Target, an HPt domain-containing protein from Micrococcaceae (possibly a single domain of it): MVRMSACLPVLDPACLRELGEELGDPAGAAAFLDGYRELLPVRMDSISCAVAAQDFEAAMDRVLSLKVTSTMVGARQLAGLSTELEHLVRAESWAAAGAAMHGLARAVAALTPVLT

Starting nanobody: QVQLVESGGGMVQPGGSLRLSCAASGFTSSILPMSWVRRAPGKGPEWVSTILRKSGRANYADSVKGRFTISRDNAKNTLYLQMNSLKPEDTALYYCAALLISDQTFHWGQGTQVTVSS

The two are predicted to dock like this:
């Protein structure tokens, strides 16, 4: 299956195995992934609001949280887009950051069915 | 209560070295990733490095690769950052950050100042 972000895997299973080892069992990794899925809409709304408000501190904190948790679960496309958004917010390029939210939203929509 | 306390900052000349420490306490669950994040004067936070607890796998921002080394001592719940070949651009307040698994959010320390100038 080809995704909009350069044919990167939507979810990398090697990352999920590593998370299970870090948590001490695979059920822990599945629970973390379930929580990640549940939080995605709230995180997206929270980031969008912070960017629209040009709230530098909130936007940076929320984008970094998305980047790191996406990296942990193996959501490679979303992690990459979060890194780009991080750079735009750090540079205070608010119009570009707002535009980048559309790409993030599409990546979340692609990821959500895979998280089941 | 989760607490992260950084130390080891200071002034050094370009090309010098420093070693930062972060003591973590008050955790009721495992700390999976620990990170260093820095804030340069007049700029926002920039991610520097992250290390996983069990595997010890580390990732670095391109700006510090080859010069900085992250490590952790899980028995002491302490995070380290060895900084070599320091540049004036590395001048920043360096924060320790830990992801709390239960709510998937970062907890931050107060930071330790690193100043690189001649």
């Amino acid at each position: 299956m080809v995704r909009m972000s350069a044919c990167l895997p939507v979810l990398d299973p090697a990352c999920l195995r590593e998370l299970g080892e870090e948590l001490g069992d695979p059920a822990g990794a599945a629970a973390f992934l379930d929580g990640y899925r549940e939080l995605l809409p709230v995180r997206m709304d929270s980031i969008s609001c912070a960017v629209a408000a040009q709230d530098f501190e909130a936007a940076m904190d929320r984008v970094l949280s998305l980047k790191v948790t996406s990296t942990m679960v193996g959501a490679r496309q979303l992690a990459g887009l979060s890194t780009e958004l991080e750079h735009l917010v750090r540079a205070e390029s608010w119009a570009a950051a707002g535009a980048a939210m559309h790409g993030l939203a599409r990546a979340v929509a692609a990821l959500t069915p895979v998280l089941t | 209560q989760v607490q992260l306390v950084e130390s080891g900052g200071g002034m050094v000349q370009p090309g010098g070295s420093l070693r930062l420490s972060c003591a973590a306490s008050g955790f009721t669950s495992s700390i999976l990733p620990m990170s260093w994040v820095r804030r340069a004067p007049g700029k926002g936070p920039e991610w520097v490095s992250t290390i996983l607890r069990k595997s010890g796998r580390a990732n670095y921002a391109d700006s510090v690769k080859g010069r900085f080394t992250i490590s952790r001592d899980n028995a002491k719940n302490t995070l380290y950052l060895q900084m070599n070949s320091l540049k004036p651009e590395d001048t920043a307040l360096y924060y320790c950050a830990a992801l709390l698994i239960s709510d998937q959010t970062f907890h931050w320390g107060q930071g330790t100042q690193v100043t690189v100038s001649s």

Residues are numbered sequentially along each chain, not by an antibody scheme. All structures and binding changes described here were computed, not measured.

The site lay across the target's helices and mixed hydrophobic side chains, including Leu23, Phe32, Val68 and Met72, with charged ones. In the starting model, the nanobody's CDR2 faced target Glu18 and Glu22, while CDR1 rested against Glu22, Leu23 and Met72. CDR3 spread over the surface around target Phe32, Arg43 and Val68, and the framework reached target Glu57, Met60, Leu64 and Arg90.

## Variant 1: Ala58Thr

Engineered into the starting design, the Ala58Thr mutation was predicted to preserve binding. Neither alanine nor the larger, polar threonine made a lasting contact from this CDR2 position. Elsewhere, binder Lys54 stopped packing against target Glu22, and binder Ile101 against target Leu23, at no evident cost. Alanine was kept.

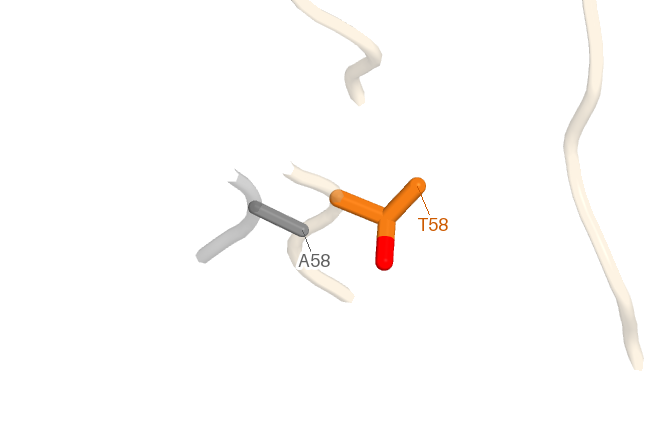
Ala58Thr, with the old side chain gray and the new one orange; target residues, blue in close-ups, are too distant to appear here. The close-ups each come from a single predicted structure, whose polar contacts are dashed; the text counts only contacts that most of the models share.

## Variant 2: Lys54His

Versus the starting design, Lys54His was modelled as an equally good binder and was not adopted. In CDR2, lysine had leaned against target Glu21 and Glu22 and hydrogen-bonded to Glu22 through its backbone. Histidine gave up Glu21 but kept the Glu22 interactions, suggesting that the Glu21 contact mattered little.

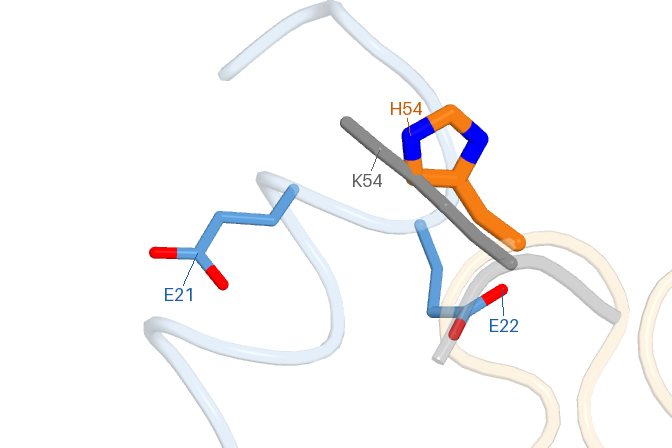
Lys54His beside target Glu21 and Glu22.

## Variant 3: Arg57Ser

With Arg57Ser in place, the nanobody was expected to bind about the same. This CDR2 arginine had formed a salt bridge with target Glu18, whereas the short, neutral serine found no steady partner. Surface ion pairs often contribute little because water competes for the charges, which may have applied here. Arginine stayed.

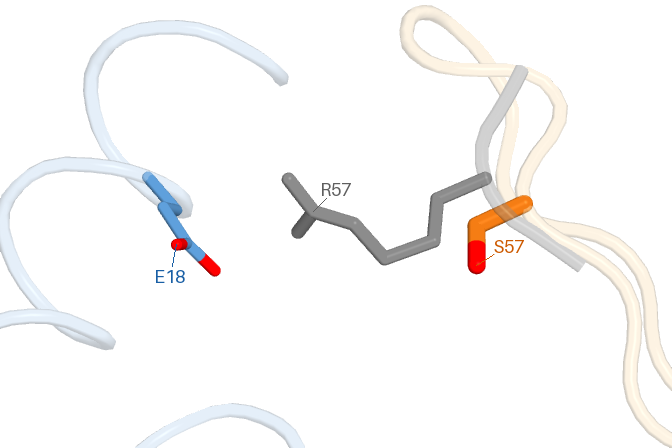
Arg57Ser with target Glu18.

## Variant 4: Leu99Asp

Introduced into the starting design, Leu99Asp was predicted to loosen binding and was dropped. The CDR3 leucine had nestled against target Phe32, Thr69 and Met72. With aspartate, the nanobody could not be placed confidently, so its contacts were unknown. The likely problem was pressing a carboxylate, which is costly to strip of water, against a largely nonpolar patch.

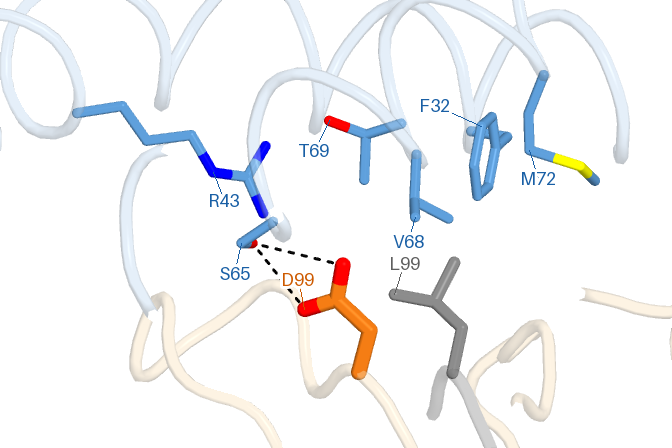
Leu99Asp among target Phe32, Val68, Thr69 and Met72.

## Variant 5: Gln104Asn

Versus the starting design, Gln104Asn was the weaker binder in the prediction. This CDR3 glutamine had hydrogen-bonded to the backbone of target Phe32, lain against Phe32, Tyr36 and Leu39, and used its own backbone to bond to Arg43. The variant gave no reliable pose. Asparagine carries the same amide on a shorter stem, so reach may have mattered. Glutamine was retained.

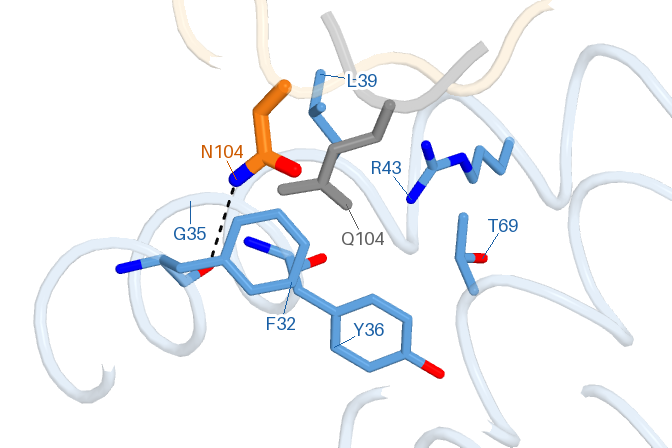
Gln104Asn near target Phe32, Tyr36, Leu39 and Arg43.

## Variant 6: Ser55Asn

With Ser55Asn in place, the nanobody was predicted to bind better, and this became the best design so far. The CDR2 serine had hydrogen-bonded to target Glu18 and, through its backbone, to Glu22. Asparagine held no persistent contact in this model. Binder Arg53 also lost its backbone bond to target Glu22, and binder Ile101 its contact with target Leu23. These losses did not explain the improvement.

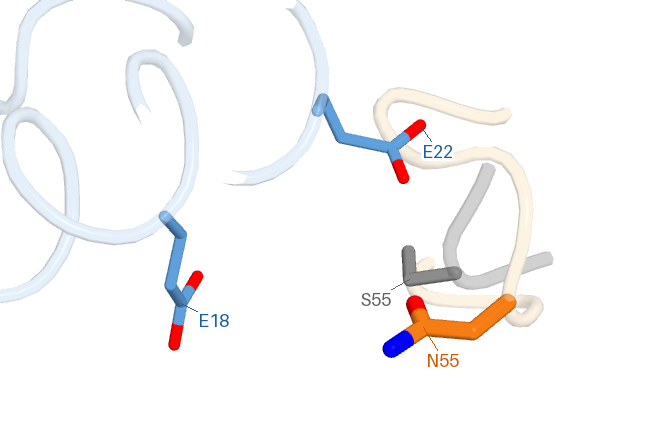
Ser55Asn with target Glu18 and Glu22.

## Variant 7: Arg53Val

Engineered into the best design so far, Arg53Val left predicted binding about unchanged and was not kept. The CDR2 arginine had only grazed target Glu22, so little was sacrificed when valine made no stable contact. Other shifts may have balanced out: binder Ile31 replaced Leu32 against target Leu23, binder Arg57 settled against target Glu18, and binder Trp47 left target Leu64.

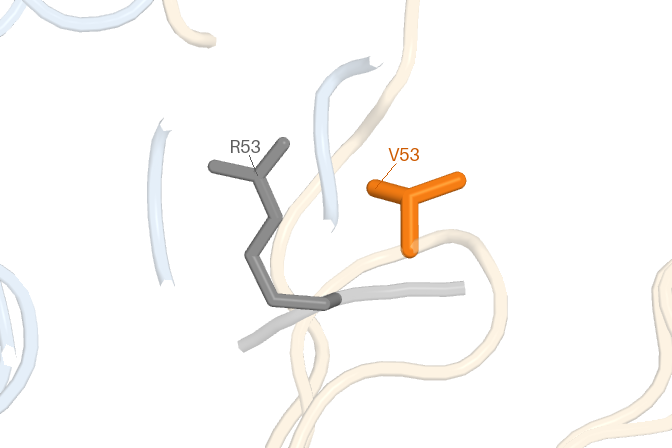
Arg53Val, with the old binder laid onto the new pose and no target residue near enough to draw.

## Variant 8: Asp103Ile

Versus the best design so far, Asp103Ile was computed to bind about equally well. Aspartate at this CDR3 position had brushed target Leu39, and isoleucine merely skimmed Leu39 and Arg43, probably burying too little surface to help. Binder Arg53 regained its backbone bond to target Glu22, while binder Leu99 came off target Phe32. Aspartate remained.

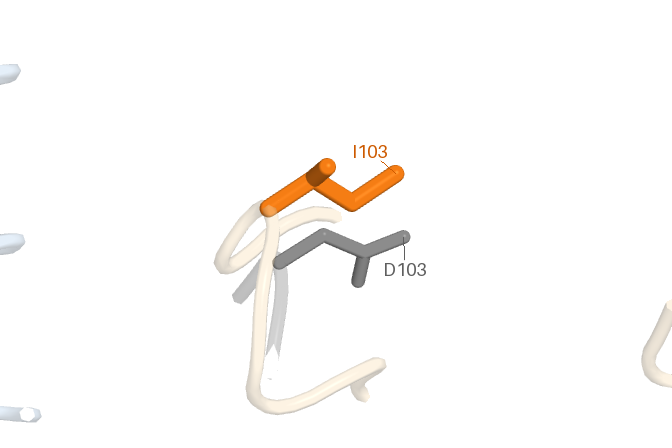
Asp103Ile, with no target residue close enough to be shown.

## Variant 9: Thr105Asp

With Thr105Asp in place, modelled binding improved, and the mutation was carried forward alongside Ser55Asn. Threonine had made no consistent contact from this CDR3 position, whereas aspartate hydrogen-bonded to target Ser65. It also came near the like charge of target Asp61. A carboxylate is a good acceptor for a serine hydroxyl, and that bond plausibly outweighed the repulsion.

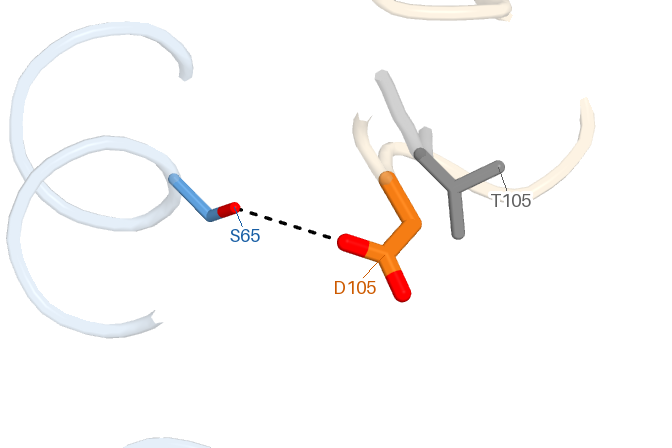
Thr105Asp beside target Ser65.

## Variant 10: Lys54Tyr

Added to the best design so far, Lys54Tyr was predicted to weaken binding, so lysine stayed. Tyrosine preserved the CDR2 backbone bond to target Glu22 and added packing against that residue, so the contacts did not account for the decline. Losing a positive charge near glutamates was at best a partial explanation, since the mostly neutral histidine had been tolerated. The larger ring may have been harder to accommodate.

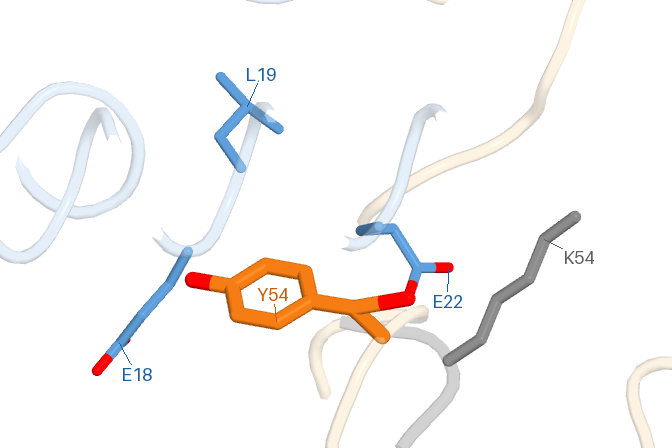
Lys54Tyr near target Glu18, Leu19 and Glu22, with the old binder laid onto the new pose.

## Variant 11: Gln104Asn

Versus the best design so far, now carrying Asn55 and Asp105, Gln104Asn was again predicted to be the weaker binder and was set aside. This time asparagine kept the hydrogen bonds to target Phe32 and Arg43 and lay against Phe32, Gly35, Tyr36 and Leu39. Salt bridges appeared from binder Arg39 to target Asp61 and from binder Asp105 to target Arg43, and Asp105 no longer sat near Asp61. Against that, binder Phe106 lost touch with target Leu64. Such mostly favorable changes offered no clear reason for the result.

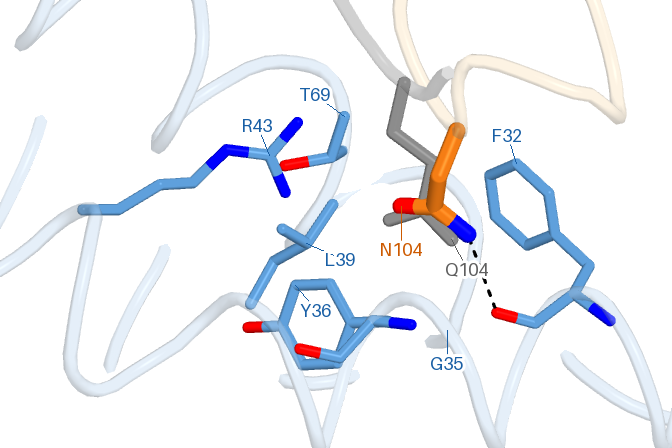
Gln104Asn among target Phe32, Gly35, Tyr36, Leu39 and Arg43.

## Variant 12: Arg53Tyr

With Arg53Tyr in place, the nanobody was predicted to bind far better, making this the best design so far. Where arginine had scarcely reached target Glu22, the CDR2 tyrosine lay across Glu18, Leu19, Glu22 and Met72. A broad, rigid ring probably suited the nonpolar surface offered by the leucine, the methionine and the glutamate stems. In the framework, binder Trp47 gained contact with target Glu86, and binder Trp108 with target Asp61.

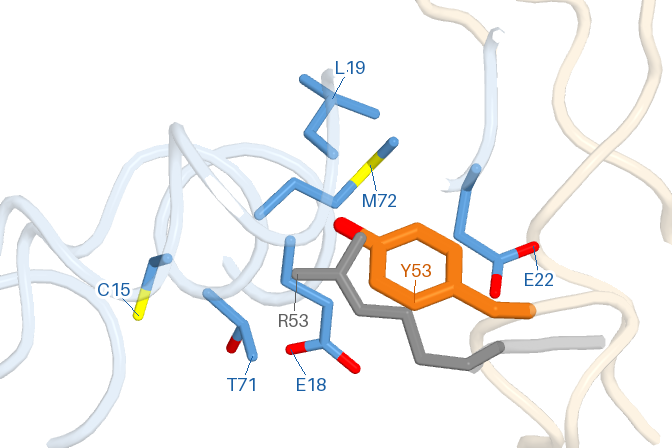
Arg53Tyr with target Glu18, Leu19, Glu22 and Met72.

## Variant 13: Gln104Asp

Engineered into the best design so far, Gln104Asp sharply loosened predicted binding and was discarded. No dependable pose emerged to compare with glutamine's contacts at target Phe32, Tyr36, Leu39 and Arg43. Aspartate is short like asparagine, but also charged and unable to donate a side-chain hydrogen bond to the Phe32 backbone. Together, those differences could explain the larger penalty.

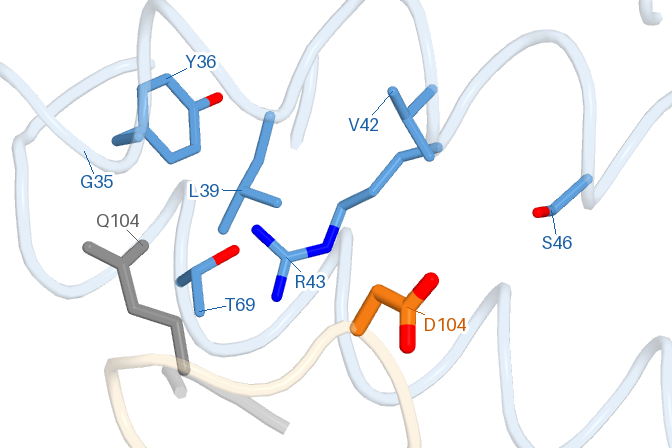
Gln104Asp laid onto the earlier design's pose, near target Tyr36, Leu39 and Arg43.

## Variant 14: Lys54Arg

Versus the best design so far, Lys54Arg was expected to be an equally good binder. Arginine conserved the positive charge and the backbone bond to target Glu22, an interaction that needs no particular side chain. Binder Glu46 lost its salt bridge to target Arg90, and binder Trp47 its contact with target Glu86, without apparent penalty. Lysine was kept.

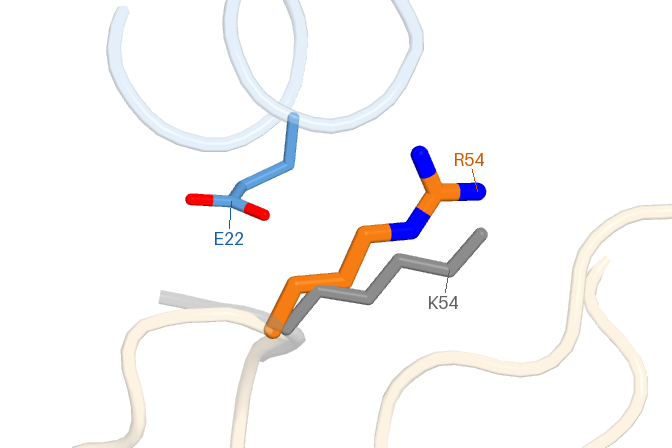
Lys54Arg beside target Glu22.

## Variant 15: Leu52Tyr

With Leu52Tyr in place, computed binding stayed about the same, and the mutation was not taken up. The CDR2 leucine had only glanced off target Val68, Thr71 and Met72, while tyrosine sat snugly against them. The closer packing brought no clear benefit, perhaps because accommodating the ring and its hydroxyl offset the gain.

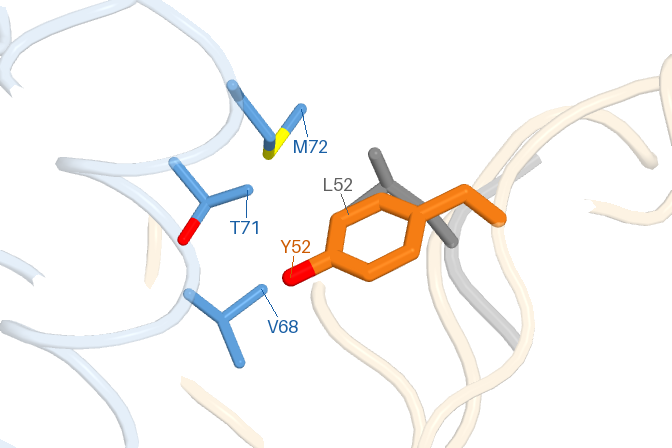
Leu52Tyr with target Val68, Thr71 and Met72.

## Variant 16: Phe106Gln

Introduced into the best design so far, Phe106Gln was predicted to loosen binding. The CDR3 phenylalanine had covered target Leu64, Ser65 and Val68. Glutamine no longer reached Val68, and binder Asp105 lost its hydrogen bond to Ser65. New contacts from binder Leu52 to target Thr71 and binder Leu99 to target Phe32 apparently did not compensate. A polar amide was probably a poorer cover for this mainly hydrophobic spot, and phenylalanine stayed.

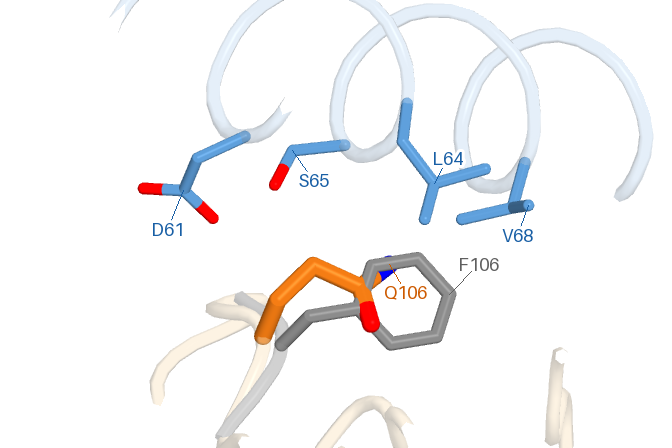
Phe106Gln near target Asp61, Leu64, Ser65 and Val68.

## Variant 17: Ser35Val

Versus the best design so far, Ser35Val was modelled as a comparable binder and was not retained. Serine and valine alike only brushed target Leu64 from this CDR1 position, leaving the added hydrophobicity little to act on. Binder Gln104 gained contact with target Gly35 and a bond to the backbone of target Tyr36, while binder Trp47 left target Glu86.

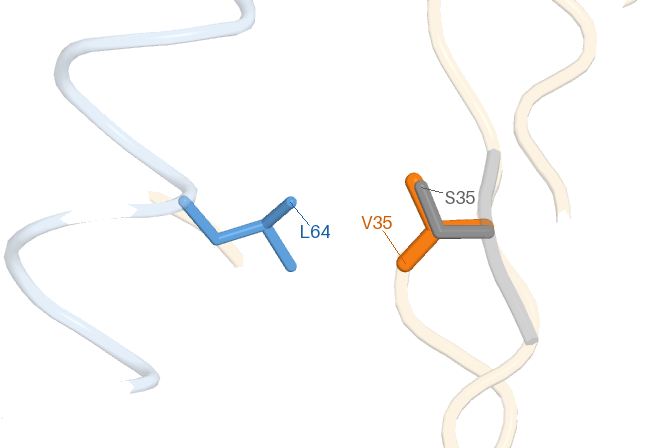
Ser35Val beside target Leu64.

## Variant 18: Phe106Lys

With Phe106Lys in place, the nanobody was predicted to bind far worse, and the mutation was rejected. The ring that had covered target Leu64, Ser65 and Val68 was gone, and no trustworthy pose was found. Although target Asp61 lay nearby, a charged, flexible side chain seemed to suit this patch even less than neutral glutamine had.

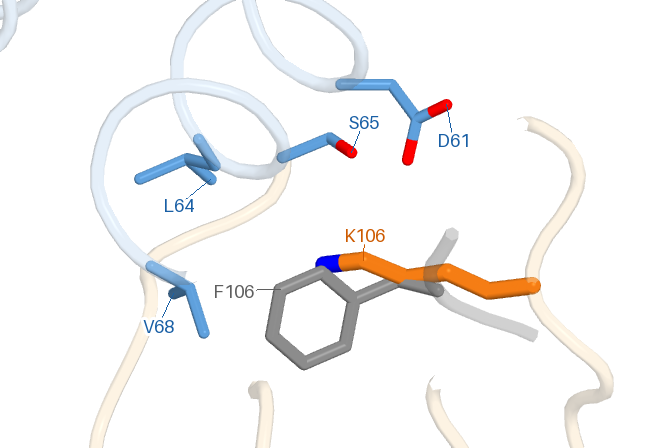
Phe106Lys with target Asp61, Leu64, Ser65 and Val68.

## Variant 19: Tyr53Ile

Engineered into the best design so far, Tyr53Ile greatly weakened predicted binding, so tyrosine remained. The ring had spanned target Glu18, Leu19, Glu22 and Met72, whereas isoleucine just grazed Glu22. The contacts from binder Trp47 to target Glu86 and binder Trp108 to target Asp61 also disappeared. Since valine had done no better than arginine, the position appeared to reward the ring's size and shape more than hydrophobicity alone.

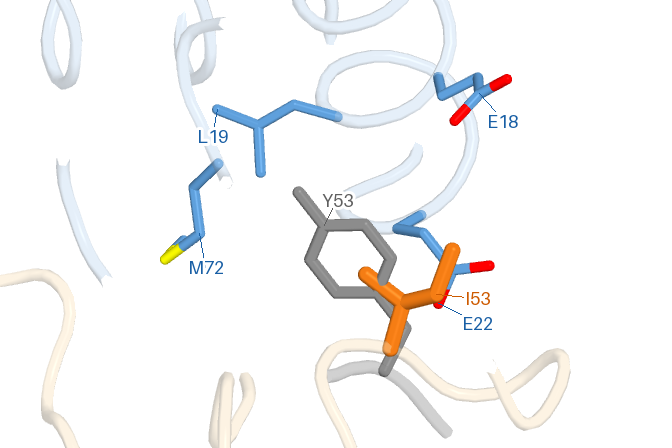
Tyr53Ile among target Glu18, Leu19, Glu22 and Met72.

## The final design

The best design overall was variant 12, carrying Arg53Tyr/Ser55Asn/Thr105Asp. It was predicted to bind far better than the start, with a confidently modelled interface.

Final nanobody: QVQLVESGGGMVQPGGSLRLSCAASGFTSSILPMSWVRRAPGKGPEWVSTILYKNGRANYADSVKGRFTISRDNAKNTLYLQMNSLKPEDTALYYCAALLISDQDFHWGQGTQVTVSS

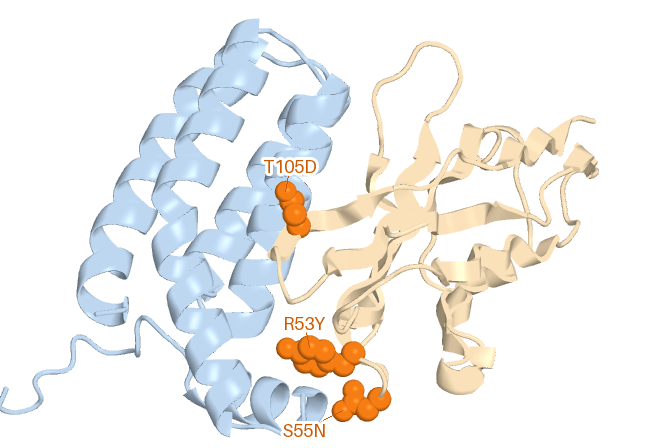
The final complex, with the target pale blue, the binder pale orange and the Arg53Tyr/Ser55Asn/Thr105Asp side chains as orange spheres.

## What this target wants

In CDR2, the predictions favored tyrosine at binder position 53, lying across the target's Glu18, Leu19, Glu22 and Met72. They also favored asparagine at 55, which hydrogen-bonded to target Glu22 in the final model, although its original gain remained unexplained.

In CDR3, they favored glutamine at 104, with its long, neutral side chain bonding to the backbone of target Phe32. Beside it they preferred aspartate at 105 as an acceptor for target Ser65, and phenylalanine at 106 over target Leu64 and Val68. CDR1 and framework contacts completed the interface, including salt bridges to target Glu57 and Arg90, but their importance went largely untested.

The predictions argued against aspartate in place of binder Leu99, shorter or acidic replacements for Gln104, polar or charged replacements for Phe106, a branched aliphatic replacement for Tyr53, and tyrosine at 54. The mutations tried at binder positions 35, 52, 57, 58 and 103 made little predicted difference, even when they added packing or removed a salt bridge.